The target was dodecin.

Target sequence: MGTIKVIEVMSESTESWEDAAQNGVSDVCKSVNGVNSVWVKDQSAVVENGKITKYRVKLKISFAVER

Starting binder sequence: SLRIKVAVRRDEKGNTYIFIFLHKGGRMQLAFVQLPAGASERRAMRRARRAFRRIIRGAESPEERAALRRAVAEAERELRRLLAA

In silico complex, binder last:
Amino acid sequence: MGTIKVIEVMSESTESWEDAAQNGVSDVCKSVNGVNSVWVKDQSAVVENGKITKYRVKLKISFAVER
Amino acid sequence: SLRIKVAVRRDEKGNTYIFIFLHKGGRMQLAFVQLPAGASERRAMRRARRAFRRIIRGAESPEERAALRRAVAEAERELRRLLAA
């Protein structure tokens, strides 16, 4: 198989940017096989009353196309 | 400055995910290893070590390489603990 599909997902966590990335990768891996690379494109946060309440990451995830 | 964090997760199907986070210049980079369910401990460790060598080889500086070596050692310890349970 010579075709790679790349998807972009945004995931979040109340705990940390690391946890947000773990959530996103884990969720994608449940739905697709052959995930072979992950790149963190952006990090952002939701701020309320001067405090970060949600940590967000935008991920590019690549995987081999099957069929 | 250069900071590294390691996380090892297992899902309910027995797949193991190893995350190595590298923080440089305010940005987070991620190296990722997946070990499929059902593999023997020996096979899983062999597969993990192969991936770890690739990650270390990809380091962009001697400082980064040293930090990645420490992170890989931590990840290996966590993986052994997880697989031995």

All structures here were predicted, and every verdict on binding was computed from them rather than measured.

Round 1 introduced A7V and F21G. The binder's A7, on the first strand, had only grazed target Q22, while F21, on the second, had rested against target E18, A21 and Q22. As modeled, the pair appeared to impair binding severely. No reliable bound arrangement emerged. Stripping away the phenyl ring was the likelier cause, although the two mutations were not tested apart.

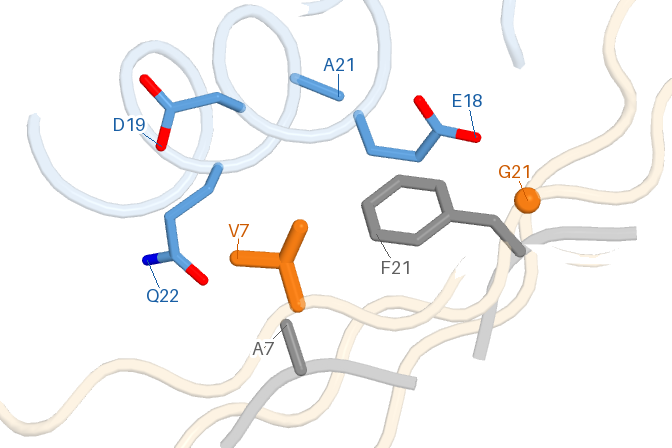
F21G and A7V are shown with target E18, D19, A21 and Q22, with old side chains in gray, new ones in orange and target residues in blue. Dashes in these pictures mark polar contacts in a single prediction; some don't hold up in repeat predictions, and the text doesn't count them.

Round 2 made A71L and R80E in the binder's second helix, where neither original residue had any lasting contact with the target. With these mutations, the binder was predicted to bind more tightly, and the variant became the parent sequence, the one on which further mutations were built. L71 and E80 also stayed off the target, and binder R27 lost its hydrogen bond to the backbone of target K41. The contacts did not explain the gain, and neither mutation could be credited alone.

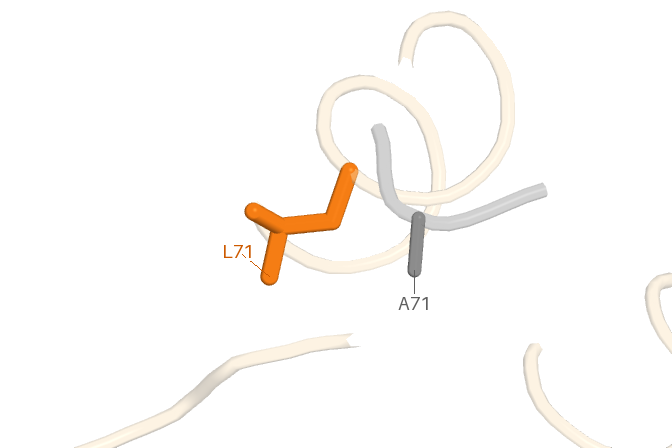
A71L is shown with the old binder laid onto the new pose and no target residue near enough to draw.

Round 3 tried F19W on the binder's second strand, where the phenylalanine had lain against target Q22 and V25. Predicted binding came out far weaker than for the parent sequence. The tryptophan touched the same residues, but binder K5 lost a salt bridge to target E18, binder R9 a hydrogen bond to target N23, and binder F21 its contact with target A21. The larger ring probably nudged the surrounding interface out of place.

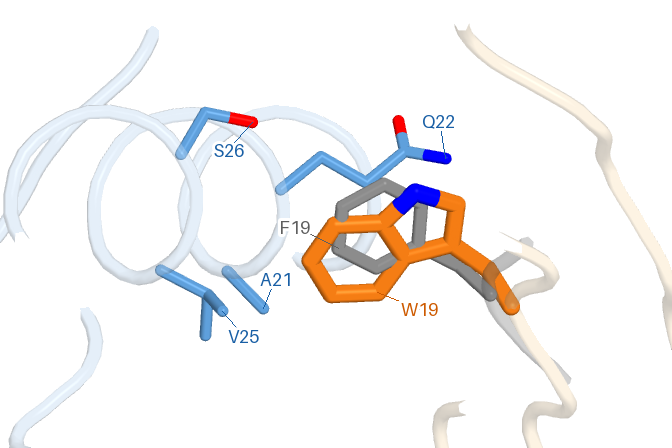
F19W is shown with target A21, Q22, V25 and S26.

Round 4 combined F19I with F32Y. Binder F19 had covered target Q22 and V25, and F32, on the third strand, had met target V25, C29 and V35. Modeling suggested that the binder lost a great deal of affinity. It could no longer be placed on the target with confidence. Isoleucine lacks a flat ring, and tyrosine would bring a hydroxyl to a nonpolar patch, so either could have been responsible.

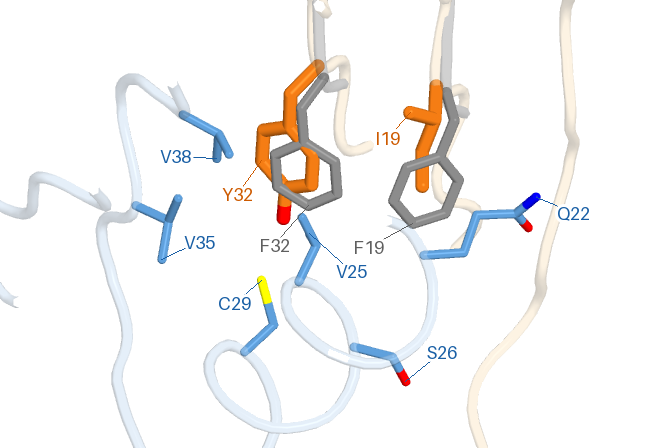
F32Y and F19I are shown with target Q22, V25, S26, C29, V35 and V38.

Round 5 put M28R and Q34L into the binder's third strand. M28 had nestled among target W17, E18 and V40, with its backbone hydrogen-bonded to target Q43, whereas Q34 had only brushed target C29. In the prediction, the change seemed to hurt badly. No dependable complex was found. A plausible cause was the cost of burying arginine's charge in a largely hydrophobic site, though Q34L may have contributed.

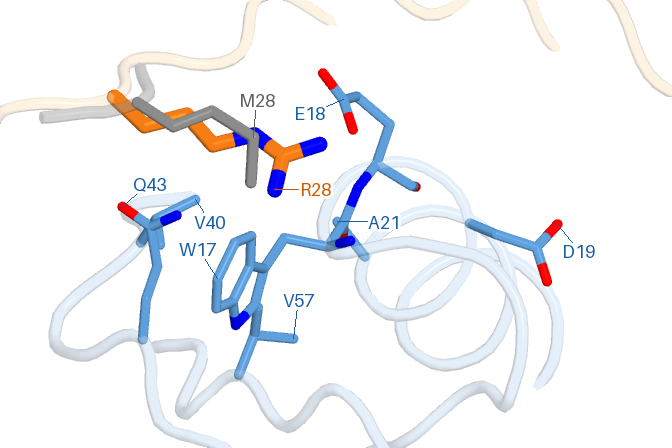
M28R is shown with the variant laid onto the earlier design's pose, near target W17, E18, V40 and Q43.

Round 6 made Y17F on the binder's second strand, where the tyrosine had leaned on target C29. The modeled mutation appeared to leave binding essentially unaffected, and the parent sequence was kept. F17 still touched C29, although binder F32 no longer did. The tyrosine hydroxyl therefore seemed to add little.

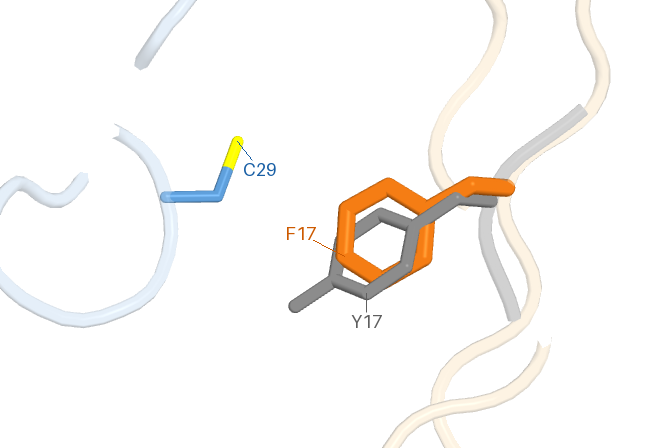
Y17F is shown with target C29.

Round 7 tested F21Q, replacing the binder ring that had spanned target E18, A21 and Q22. In the model, the binder appeared to hold the target much less tightly. Its position was too uncertain for new contacts to be read. Because this mutation came alone, it pointed directly to F21: a flexible, polar amide was probably a poor cover for the small, nonpolar A21 on the target helix.

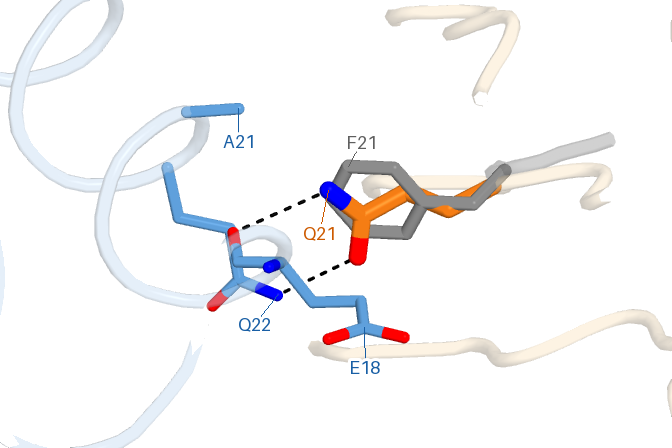
F21Q is shown with target E18, A21 and Q22.

Round 8 tried A7T, at the binder alanine that had scarcely reached target Q22. Computed binding came out about equal to that of the parent sequence, and the mutation was not carried forward. T7 formed a hydrogen bond to Q22, while binder R9 lost its own to that residue. Binder K5 also lost its salt bridge to target E18, and binder F21 its contact with target A21. The gain and the losses may simply have canceled.

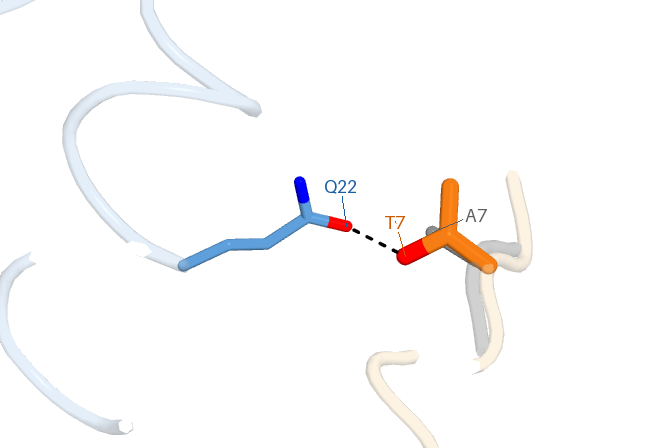
A7T is shown with target Q22.

Round 9 made Y17H, again replacing the binder tyrosine beside target C29. Modeling suggested that the binder gained affinity, and Y17H joined A71L and R80E in the parent sequence. H17 lay against C29, as tyrosine and phenylalanine had, so that contact did not account for the difference. A smaller, more polar ring may have suited the surroundings better, but this remained conjecture.

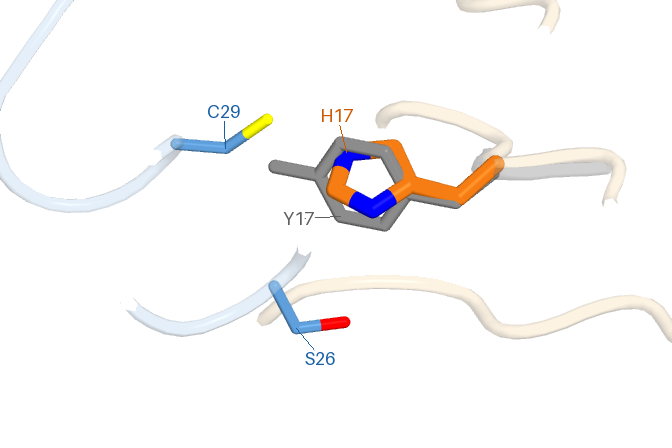
Y17H is shown with target S26 and C29.

Round 10 introduced F19L where the binder's ring had bridged target Q22 and V25. The change seemed to hurt predicted binding greatly. L19 kept the contact with Q22 but lost V25. Leucine is hydrophobic too, so this result, taken with the one for tryptophan, suggested that the site depended on phenylalanine's particular size and shape.

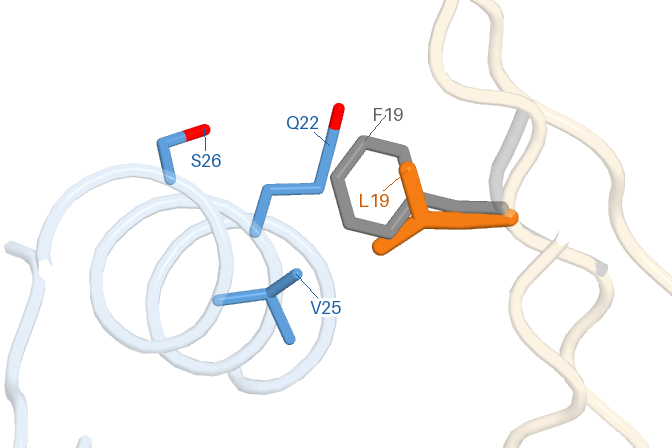
F19L is shown with target Q22, V25 and S26.

Round 11 paired A7R with L30Y. Binder A7 had made only glancing contact with target Q22, and L30, on the third strand, had sat against V38 on a target strand. When modeled, the pair appeared to impair binding heavily. No trustworthy placement remained. Both replacements were bulkier and may have crowded the interface, but their effects could not be separated.

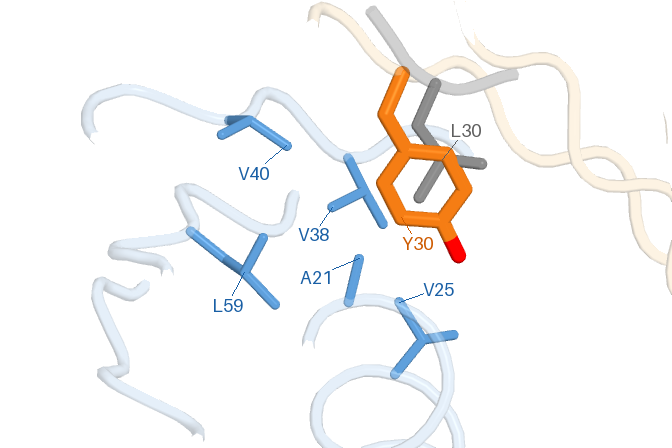
L30Y is shown with target A21, V25, V38, V40 and L59.

Round 12 made F21N, at the binder position that had covered target E18, A21 and Q22. With asparagine there, the binder was predicted to bind far less tightly. N21 touched only E18, leaving A21 and Q22 without their former partner. As with glycine and glutamine, the likely problem was the absence of a broad nonpolar face against the helix.

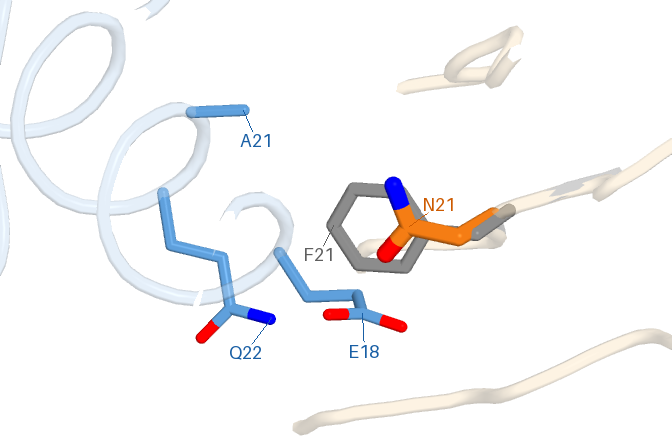
F21N is shown with target E18, A21 and Q22.

Round 13 combined R9Q and R27Q. From the binder's first strand, R9 had formed a salt bridge with target D19, hydrogen-bonded to target Q22, N23 and S26, and lain along Q22. Binder R27, on the third strand, had just skimmed target Q43. Predicted binding came out weaker than for the parent sequence. Q9 kept only the hydrogen bond to S26, Q27 still skimmed Q43, and binder K5 lost its salt bridge to target E18. The contacts pointed toward position 9, where glutamine lacked arginine's charge and reach, without ruling out a part for R27Q.

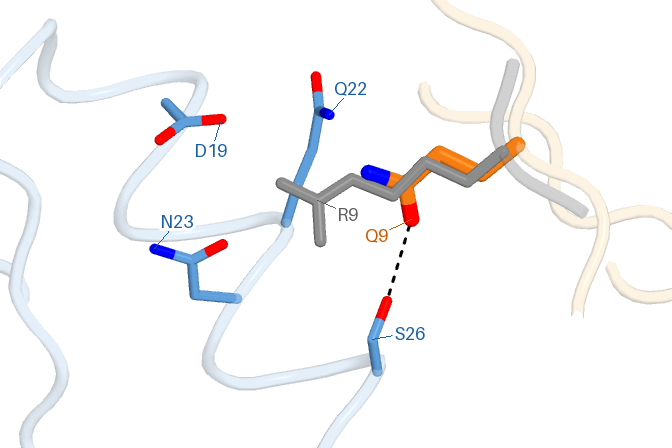
R9Q is shown with target D19, Q22, N23 and S26.

Round 14 brought together R9G and M28L. Binder R9 had held the polar network around target D19, and binder M28 had contacted target W17, E18, V40 and Q43. Modeling suggested a large loss of affinity. G9 made no lasting contact, and L28 retained W17 and the backbone hydrogen bond to Q43 but let go of E18 and V40. Binder F32 picked up a contact with target V38. Both the missing arginine and the shorter, branched leucine could have contributed.

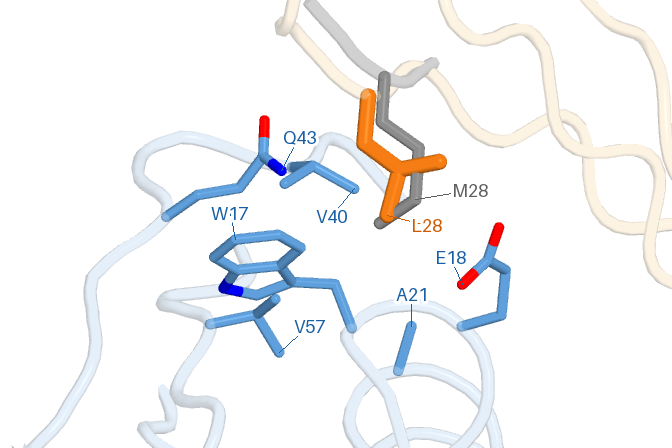
M28L is shown with target W17, E18, A21, V40, Q43 and V57.

Round 15 tested K5E with F32M. Binder K5, on the first strand, had formed a salt bridge with target E18, and binder F32 had pressed against target V25, C29 and V35. The change seemed to do serious harm to computed binding. The prediction did not settle on a credible complex. Glutamate might have repelled E18, and methionine might have covered the nonpolar patch less well, but neither effect was isolated.

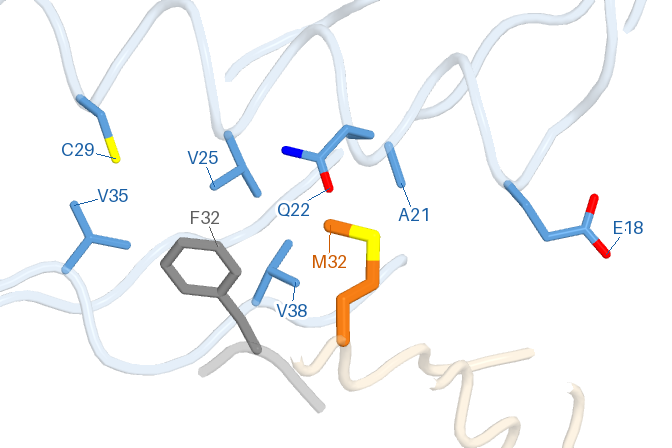
F32M is shown with target residues including V25, C29, V35 and V38.

Round 16 made F19Y and L30Y, at binder positions that had touched target Q22 and V25, and target V38, respectively. The modeled pair appeared to impair binding sharply. No bound arrangement could be trusted. Both variants carrying L30Y had now fared this way, which hinted that tyrosine fitted poorly beside V38, although a second mutation accompanied it each time.

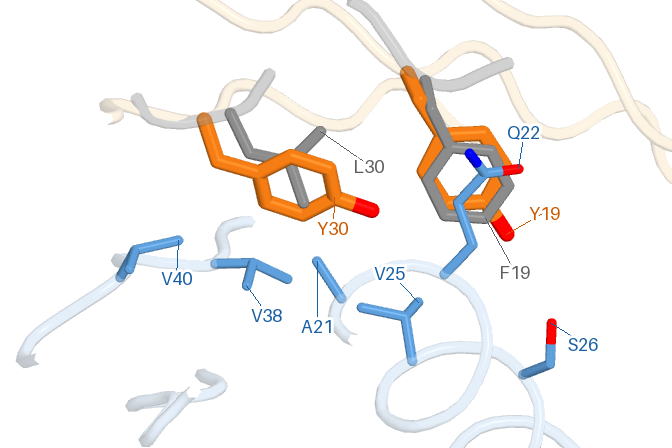
L30Y and F19Y are shown with target A21, Q22, V25, S26, V38 and V40.

Round 17 placed A44L in the binder's first helix, where the alanine had made no consistent contact with the target. In the model, the binder appeared to bind about as tightly as before, and the parent sequence was retained. L44 did not engage the target either, which was probably why the extra bulk mattered little.

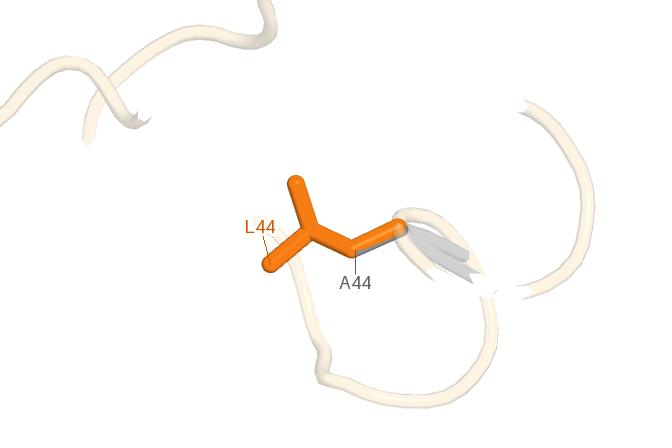
A44L is shown with no target residue near enough to draw.

Round 18 tried R9L, replacing the binder arginine that had engaged target D19, Q22, N23 and S26. Predicted binding came out far weaker than for the parent sequence. L9 still lay against Q22, but the salt bridge and hydrogen bonds were gone, and binder H23 no longer packed against target E18. This single mutation suggested that arginine's value lay largely in its charged, hydrogen-bonding tip.

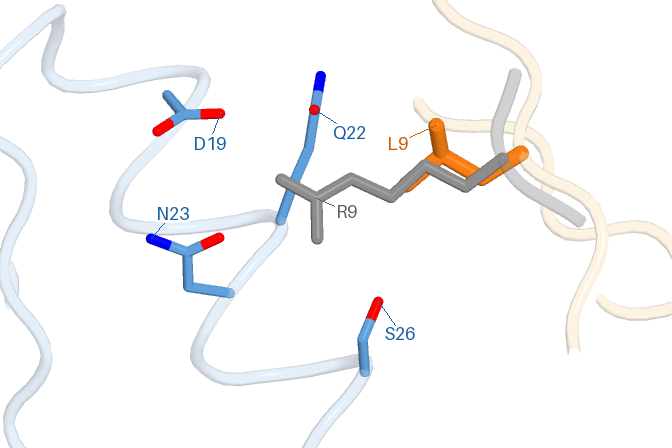
R9L is shown with target D19, Q22, N23 and S26.

The best design overall was the one from round 9, carrying Y17H, A71L and R80E. It had a confidently modeled interface and was predicted to bind far better than the starting binder.

Final binder sequence: SLRIKVAVRRDEKGNTHIFIFLHKGGRMQLAFVQLPAGASERRAMRRARRAFRRIIRGAESPEERAALRRLVAEAERELERLLAA

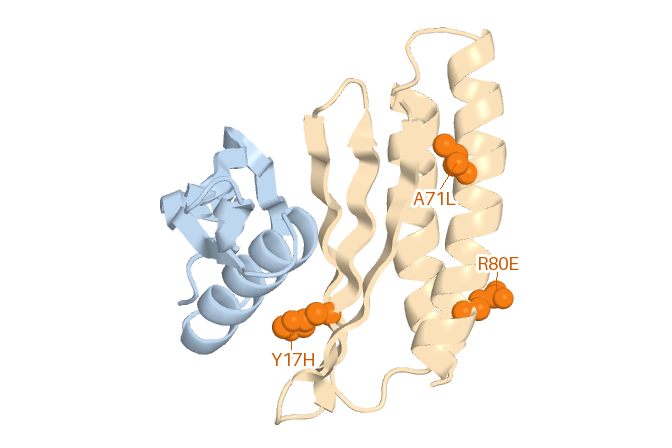
The whole final complex is shown with the target in pale blue, the binder in pale orange and the side chains that differ from the start as orange spheres.

Against dodecin, the predictions favored a binder whose strands laid closely fitted nonpolar side chains over the target's helix and neighboring strand. The clearest preferences were for phenylalanine at binder position 19, over target Q22 and V25, and at position 21, over target E18, A21 and Q22. The predictions also favored keeping binder M28 beside target W17 and V40, binder L30 on target V38, and binder F32 on target V25, C29 and V35, though that evidence came only from paired mutations.

Alongside this patch, they favored arginine at binder position 9 to engage target D19, Q22, N23 and S26, and histidine over tyrosine or phenylalanine at position 17, beside target C29. The best model also paired binder K5 and H23 with target E18, though neither was tested alone, and carried L71 and E80 away from the interface, for a joint benefit that remained unexplained. The changes to avoid, by these predictions, were enlarging or removing the ring at position 19, putting a polar amide at position 21, and giving up the charged side chain at position 9.